Scientist: The target is a TerB family tellurite resistance protein from Bacteroidota.
Target sequence: MGIQELLSLFHNGKASAKSHMKNLIEMAAIDGHFDDVEYDLLKQIAKQNGVSESKLRHIRENPNEVKFELPADKKERFRQFYDLVHMMSVDNEIHPNEMSLCDLFAIKFGYPKSSSKELIQAIRSNIQNGQSADETFKRMDMYIL
Starting antibody Fv, heavy chain then light chain, each numbered sequentially: VH: EVKLLESGPGLVQPSQTLSLTCTVSGFSLTRYVVSWVRQPPGKGLEWIAAISGDGKKEYNSALKSRLSINRDTSKSQVFLKMNSLQTEDTAIYFCTRVSILFGLDYWGPGTMVTVSS VL: DIQMTQSPPSLSASLGDKVTITCQASQDILGYVAWYQQKPGKAPRQLIRYFNSLALGTPSRFSGSGSGRDFSFSISNVASEDIASYYCLQQYELGTFGAGTKLEIK

Folding the sequences together gives this model.
């Protein structure tokens, strides 16, 4: 509760948005290049987070300038993780390296290691059934941190 | 290393209030859901209540009017109260930990509660 | 409230058989189902979580499957240590157990 308000007060949405874009770029580019479908989704999420296409390119070319940072808000943190799972799943093909990276992100987001694969599969199932990030969060809120 | 242990009165009379305690170790109550499940002798399992890491409470709809779940996170304890006991409330009462979205991964050994005059 | 209809209520099997237990939910539960084994006098043990994922320590002869409303649990190569009652649990919304299936070996 308290950390959420602190992040809002200090205008930290931009730092969290840059971190989120870097994480999404890492997920999309794990096989060495972007598919058109992955790039289109990345642009959509960037718009939703106020990040320009030129800023995306800058982040991709200069990843060390962006530090990992989570939103304090539980719902926003889950929305970021949902976006990462969505990026992994956008072409309906699970690459082993994508799954491994998504597992790493689950742990970095504070979700239990022992259930990370099942959490990822459950989010994928909700995405496949047309459930938005907000609709998915409502169902999982009681059970996630 | 994850452990749950139930404690309760054993024998209670009809119309009285049941008070059960679940003491946990190896995990934090602020990070995990704990639930209560009961099993009448010779019968199946019945989920009855849960409390989440952020303190949200849920109850079996058929029992809700008689149930109260609470916790003391500093003592790692979860409490269940059930009012207006009847003989059909005789059961083994288990506390369990919920594995995020995926069922009850750790169980206590259970405590027998007999409701009899 | 989500109901779970578990079938059959009891099974009798020979060693080495394959047995299957089913649970039908009253609505689509998106795979939020787990399966439990309970031996007499003991607390239940989770065998399957999220419809088809083996819980830690579950032998591979146990399996789960299903989608939508319909879920199955199977034991291949049934052994004497499998004598127990088996329960499904949905956790899509709160929690609801199936009525249970008692497995006996003949």
């Amino acid at each position: 509760m308290g950390i959420q308000e602190l992040l809002s007060l200090f205008h930290n949405g931009k730092a969290s948005a840059k971190s989120h874009m870097k994480n999404l770029i890492e997920m999309a580019a794990i096989d060495g290049h972007f598919d058109d479908v992955e790039y289109d989704l990345l642009k959509q999420i960037a718009k939703q987070n106020g990040v320009s296409e030129s800023k995306l390119r800058h982040i991709r070319e200069n990843p060390n300038e962006v530090k990992f940072e989570l939103p304090a808000d539980k719902k926003e943190r889950f929305r970021q993780f949902y976006d990462l799972v969505h990026m992994m799943s956008v072409d309906n093909e699970i690459h082993p390296n994508e799954m491994s990276l998504c597992d790493l992100f689950a742990i970095k987001f504070g979700y239990p290691k022992s259930s990370s694969k099942e959490l990822i599969q459950a989010i994928r199932s909700n995405i496949q059934n047309g459930q938005s990030a907000d609709e998915t969060f409502k169902r999982m809120d009681m059970y996630i941190l | 290393e994850v452990k749950l242990l139930e404690s309760g009165p054993g024998l209670v009379q009809p119309s009285q209030t049941l008070s059960l305690t679940c003491t946990v170790s190896g995990f934090s109550l602020t990070r995990y859901v704990v639930s209560w499940v009961r099993q009448p002798p010779g019968k199946g399992l019945e989920w009855i209540a849960a409390i989440s890491g952020d303190g949200k409470k849920e109850y079996n709809s058929a029992l809700k009017s008689r149930l109260s779940i609470n916790r003391d996170t500093s003592k790692s304890q979860v409490f269940l109260k059930m009012n207006s006991l009847q003989t059909e409330d005789t059961a083994i009462y288990f506390c369990t930990r919920v594995s995020i979205l995926f069922g009850l991964d750790y169980w206590g050994p259970g405590t027998m509660v007999t409701v009899s005059s | 409230d989500i109901q779970m209809t578990q079938s059959p209520p009891s099974l009798s099997a020979s060693l080495g058989d394959k047995v299957t237990i089913t649970c039908q939910a009253s609505q689509d539960i998106l795979g939020y189902v787990a399966w439990y084994q309970q031996k007499p006098g003991k607390a239940p043990r989770q065998l399957i979580r999220y419809f088809n994922s083996l819980a830690l320590g579950t032998p591979s002869r146990f399996s789960g499957s299903g989608s939508g409303r319909d879920f199955s649990f199977s034991i291949s190569n049934v052994a004497s240590e499998d004598i127990a009652s088996y329960y499904c649990l949905q956790q899509y919304e709160l929690g609801t157990f199936g009525a249970g299936t008692k497995l006996e070996i003949k």
Nobody has measured binding here; every structure and every outcome below is what a structure prediction model computes. The first candidate makes two swaps in CDR-H3, heavy-chain S99K and F102E. How does it fare?

Colleague: It is inferior by the score, so the starting design remains the running best. Heavy-chain F102 lies against the target's E118 and A122, while S99 has no steady contact. After the swaps, K99 rests on S115, but E102 sits near E118 with the same negative charge. That repulsion probably hurts, though the pair doesn't isolate it.

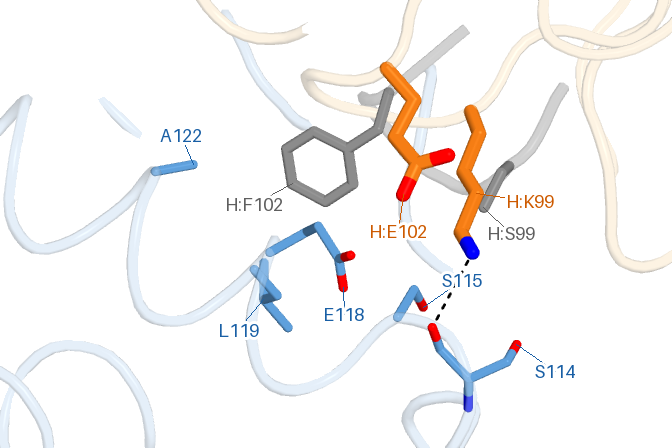
Heavy-chain S99K and F102E near target S115, E118 and A122, with old side chains gray, new ones orange and target residues blue. Here and below, any dashes link polar atoms that lie close in one sampled model; the text follows the consensus of the predictions, so the two can differ.

Scientist: Next come heavy-chain Y32R in CDR-H1, heavy-chain S99N and light-chain L30R in CDR-L1. What happens?

Colleague: This candidate falls far behind in the prediction, and nothing carries over. The model no longer places the binder with confidence. Of the three original residues, only light-chain L30 has a steady contact, against the target's N129. Arginine trades its greasy side chain for a charged one, which may suit that spot less, but the three swaps can't be separated.

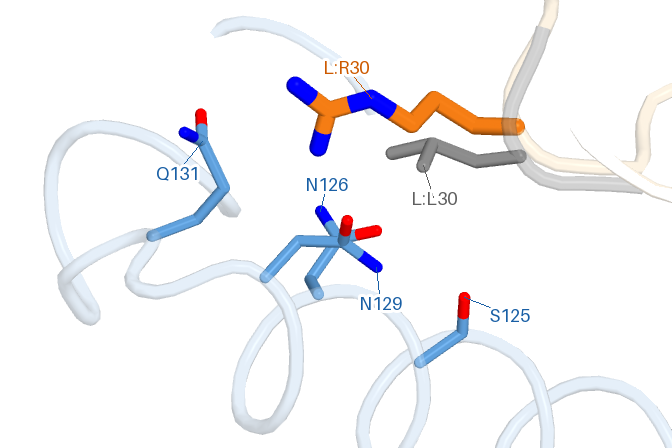
Light-chain L30R, with the variant laid onto the earlier design's pose, near target N126, N129 and Q131.

Scientist: Now heavy-chain V98I in CDR-H3 with light-chain Q91N in CDR-L3?

Colleague: That pair comes out ahead in the prediction, and both swaps join the running best. Heavy-chain I98 keeps V98's packing against the target's Y143, perhaps filling the space a little better. Light-chain Q91 only grazes Y143; N91 instead hydrogen-bonds to R139 through its backbone. Which swap matters more is unresolved.

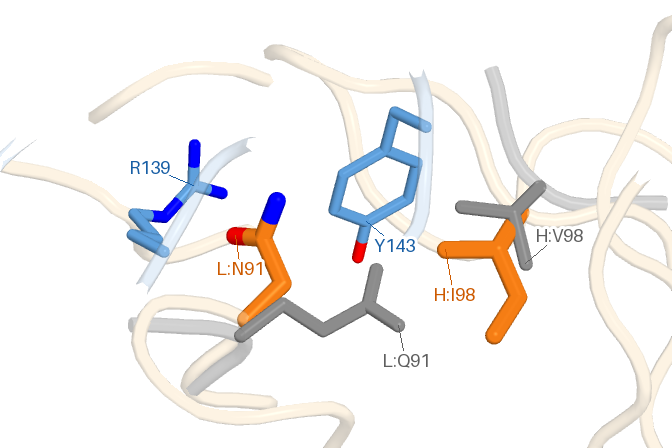
Heavy-chain V98I and light-chain Q91N, with the old binder laid onto the new pose, near target R139 and Y143.

Scientist: Take heavy-chain S99G alone, on that new background.

Colleague: It is far inferior by the score, and S99 stays. In the running best, S99 hydrogen-bonds to the target's E118, and glycine has no side chain to do that. The binder also shifts: heavy-chain I100 loses its backbone hydrogen bonds to E118 and R139, while R31 gains packing on L145. The shift may cost more than the single lost bond.

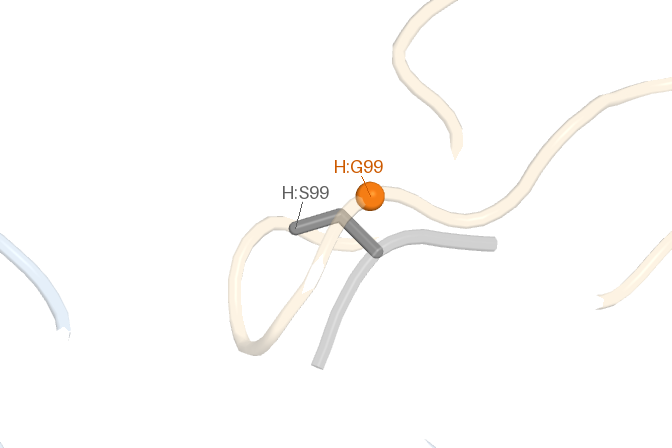
Heavy-chain S99G, with the old binder laid onto the new pose and no target residue close enough to be drawn.

Scientist: And heavy-chain I98Y?

Colleague: Far behind in the prediction, so I98 is kept. I98 packs on the target's Y143, but with tyrosine there the model finds no placement it trusts. The likely reason is size: a bulky aromatic ring may not fit where valine and isoleucine do.

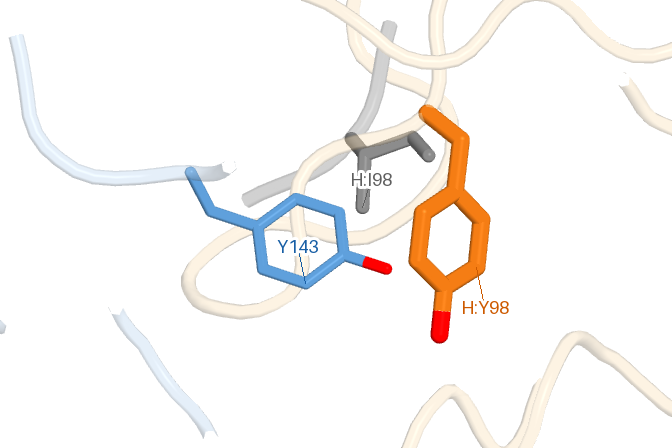
Heavy-chain I98Y near target Y143.

Scientist: What about heavy-chain I51M in CDR-H2 together with heavy-chain L101V in CDR-H3?

Colleague: By the score it is inferior by a wide margin, and the running best is unchanged. I51 has only a marginal contact with the target's M142. L101 does much more, packing on E118, Q121 and A122 while its backbone hydrogen-bonds to E118. Valine is shorter and may fill that site poorly, but the lost confidence in the pose can't be pinned on one swap.

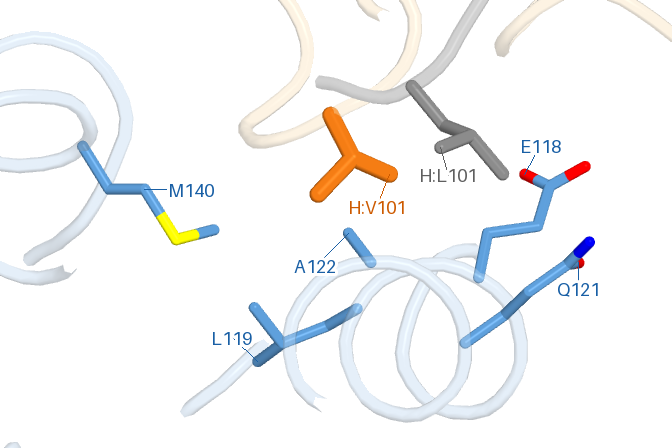
Heavy-chain L101V near target E118, Q121 and A122.

Scientist: Heavy-chain L101 changes again in the next candidate, L101T, alongside light-chain Y32M in CDR-L1.

Colleague: This one also lands far behind in the prediction and is dropped. Light-chain Y32 hydrogen-bonds to N126 and to the backbone of A122, and packs on the target's R139. Methionine can't replace those side-chain hydrogen bonds, and threonine is smaller and more polar than leucine. Either loss could contribute to the unreliable pose.

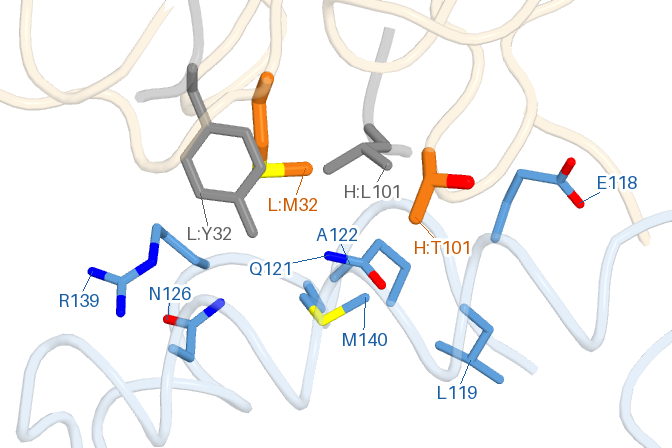
Heavy-chain L101T and light-chain Y32M near target E118, Q121, A122, N126 and R139.

Scientist: Heavy-chain R31S, in CDR-H1, by itself?

Colleague: It is superior by the score, and S31 becomes part of the running best. R31 hardly meets the target's P112, whereas S31 packs against it. A small side chain probably sits more easily there than a long, charged one. The contacts explain this only partly, because light-chain Y32 loses its bond to the A122 backbone and light-chain Y92 loses one to Q131.

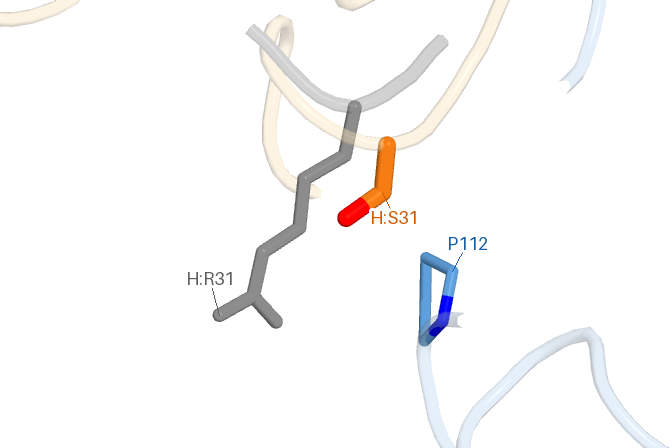
Heavy-chain R31S near target P112.

Scientist: Then heavy-chain G53N in CDR-H2, heavy-chain I98V and light-chain L30G?

Colleague: The candidate is far behind in the prediction, so none of them is kept. N53 actually gains hydrogen bonds with the backbones of the target's M142 and Y143, and V98 still packs on Y143. Light-chain G30, however, nearly loses L30's packing on N129 and Q131, and heavy-chain E58 comes off M142. Removing leucine's side chain may outweigh the new bonds, but that isn't isolated.

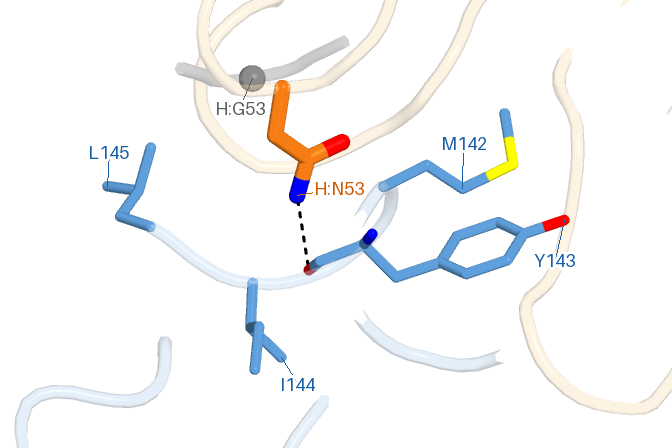
Heavy-chain G53N near target M142, Y143 and L145.

Scientist: Heavy-chain V33L in CDR-H1 with heavy-chain I100Q in CDR-H3?

Colleague: Far inferior by the score; V33 and I100 remain. L33 keeps V33's contacts with the target's M142 and Y143. I100 packs on E118, L119 and Y143, with backbone hydrogen bonds to E118 and R139. Q100 loses the L119 packing and the E118 bond, plausibly because a polar side chain suits this partly greasy site less.

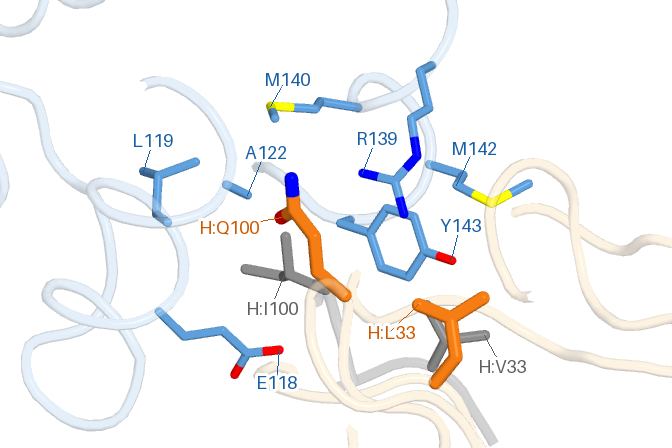
Heavy-chain V33L and I100Q near target E118, L119, R139, M142 and Y143.

Scientist: Does heavy-chain I100L, paired with S52T in CDR-H2, behave differently?

Colleague: No, it too is far behind in the prediction, and the running best stands. The contacts don't explain it well: L100 keeps everything I100 touches and adds A122 and M140, while T52 still packs on the target's M142. Elsewhere, S31 leaves P112 and E58 leaves M142. Leucine's different shape may disturb the fit, but that is a guess.

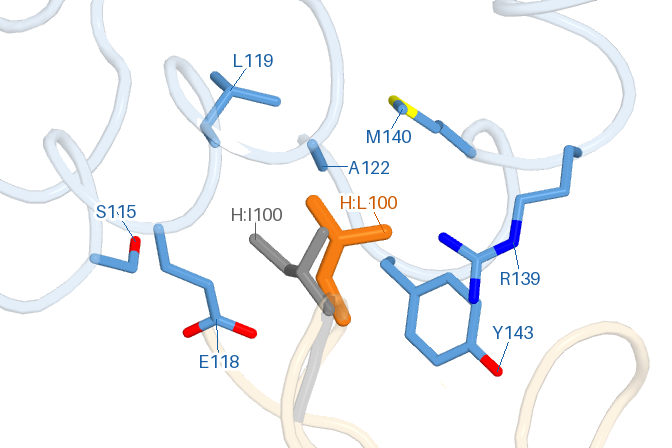
Heavy-chain I100L near target E118, L119, A122, M140 and Y143.

Scientist: Three heavy-chain swaps now: S52L, S99L and L101Y.

Colleague: The result is inferior by a large margin, with no trustworthy pose, and all three are discarded. They replace S52's packing on the target's M142, S99's hydrogen bond to E118 and L101's packing on E118, Q121 and A122. All three new side chains are bulkier, so crowding is a reasonable suspicion, though not one this candidate can assign to a position.

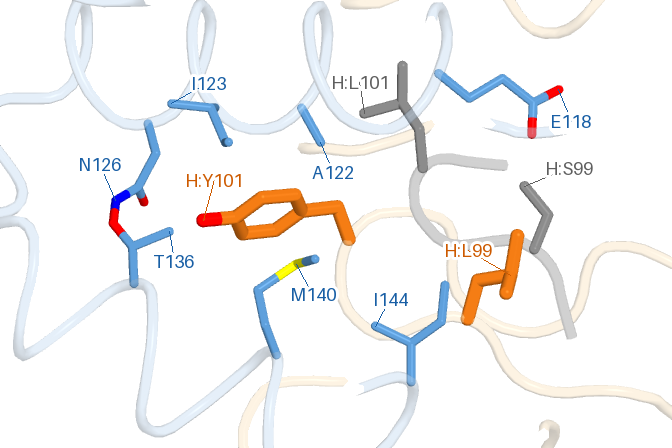
Heavy-chain S99L and L101Y near target E118, A122, N126 and M140.

Scientist: Heavy-chain E58I, in CDR-H2, alone?

Colleague: It comes out behind in the prediction, though not drastically, and E58 stays. Both residues pack on the target's M142, so the listed contacts don't account for the drop. Isoleucine does give up a charge without gaining a new partner, which may be part of it.

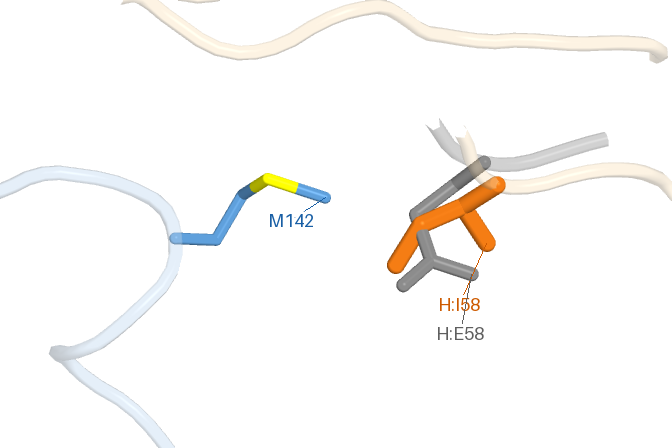
Heavy-chain E58I near target M142.

Scientist: Next, three neighbours in CDR-H2: heavy-chain S52M, G53E and D54E.

Colleague: Far inferior by the score, again without a reliable pose, so the running best holds. D54 forms a salt bridge with the target's K74. Glutamate keeps the negative charge but is longer, and may not settle into the same pairing. The other two swaps also add bulk, so the blame is shared.

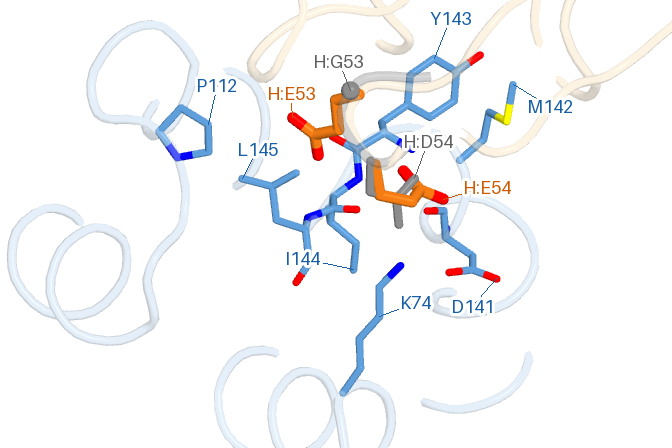
Heavy-chain G53E and D54E, with the variant laid onto the earlier design's pose, near target K74, D141, M142 and Y143.

Scientist: And heavy-chain I98V and S99G with light-chain V33I in CDR-L1?

Colleague: This candidate is superior by the score, and its three swaps enter the running best. V98 still packs on the target's Y143. G99 gives up the hydrogen bond to E118, but here heavy-chain F102 gains a backbone hydrogen bond to E118 and packing on Q121, and Y32 packs on S115. Light-chain I33 has no steady target contact. S99G fails alone beside I98, so the smaller V98 may help accommodate it, but I33 could matter too.

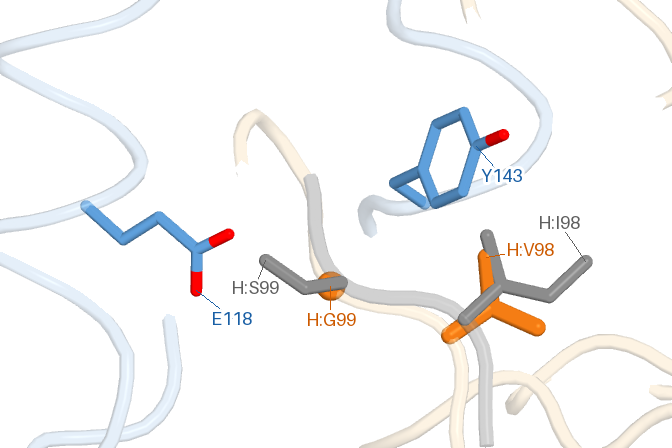
Heavy-chain I98V and S99G near target E118 and Y143.

Scientist: Which design ends up on top, and what separates it from the start?

Colleague: That candidate is the overall best, far superior to the start by the score. It carries heavy-chain R31S and S99G and light-chain V33I and Q91N; heavy-chain 98 is back to valine.
Best design: VH: EVKLLESGPGLVQPSQTLSLTCTVSGFSLTSYVVSWVRQPPGKGLEWIAAISGDGKKEYNSALKSRLSINRDTSKSQVFLKMNSLQTEDTAIYFCTRVGILFGLDYWGPGTMVTVSS VL: DIQMTQSPPSLSASLGDKVTITCQASQDILGYIAWYQQKPGKAPRQLIRYFNSLALGTPSRFSGSGSGRDFSFSISNVASEDIASYYCLQNYELGTFGAGTKLEIK

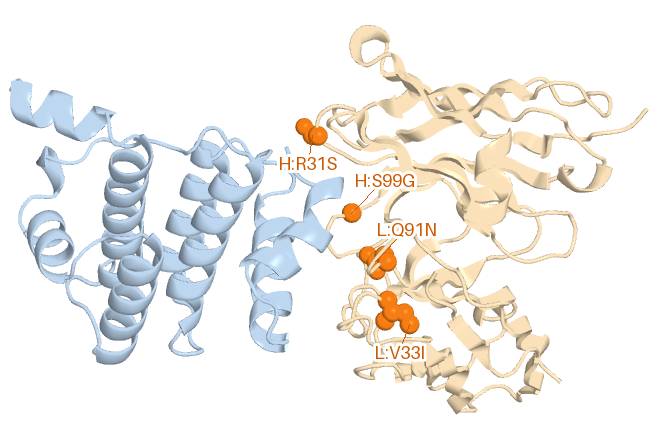
The whole final complex, with the target pale blue, the binder pale orange and the side chains that differ from the start as orange spheres.

Scientist: So what does this target want from a binder?

Colleague: The predictions favor a heavy-chain CDR-H3 with a greasy core. Position 98 wants a compact aliphatic, valine or isoleucine, against Y143, not tyrosine. I100 and L101 serve the E118, L119 and A122 region, and every replacement tried there sits in a losing combination. F102 belongs near E118, where a negative charge is best avoided. Position 99 depends on its surroundings: glycine loses alone but wins in company.

Scientist: And outside that loop?

Colleague: In the heavy chain, keep a small S31 by P112, D54 paired with K74, and K56 paired with D141, though K56 is never varied. Keep S52 and E58 against M142; E58I alone is inferior, while larger residues at 52 lose only in combinations. In the light chain, L30 suits N129 and Q131, and Y32 offers both hydrogen bonding to N126 and packing on R139; their replacements also lose only in company. N91 appears in a winning pair, so it is worth keeping, with its own share of the credit still open.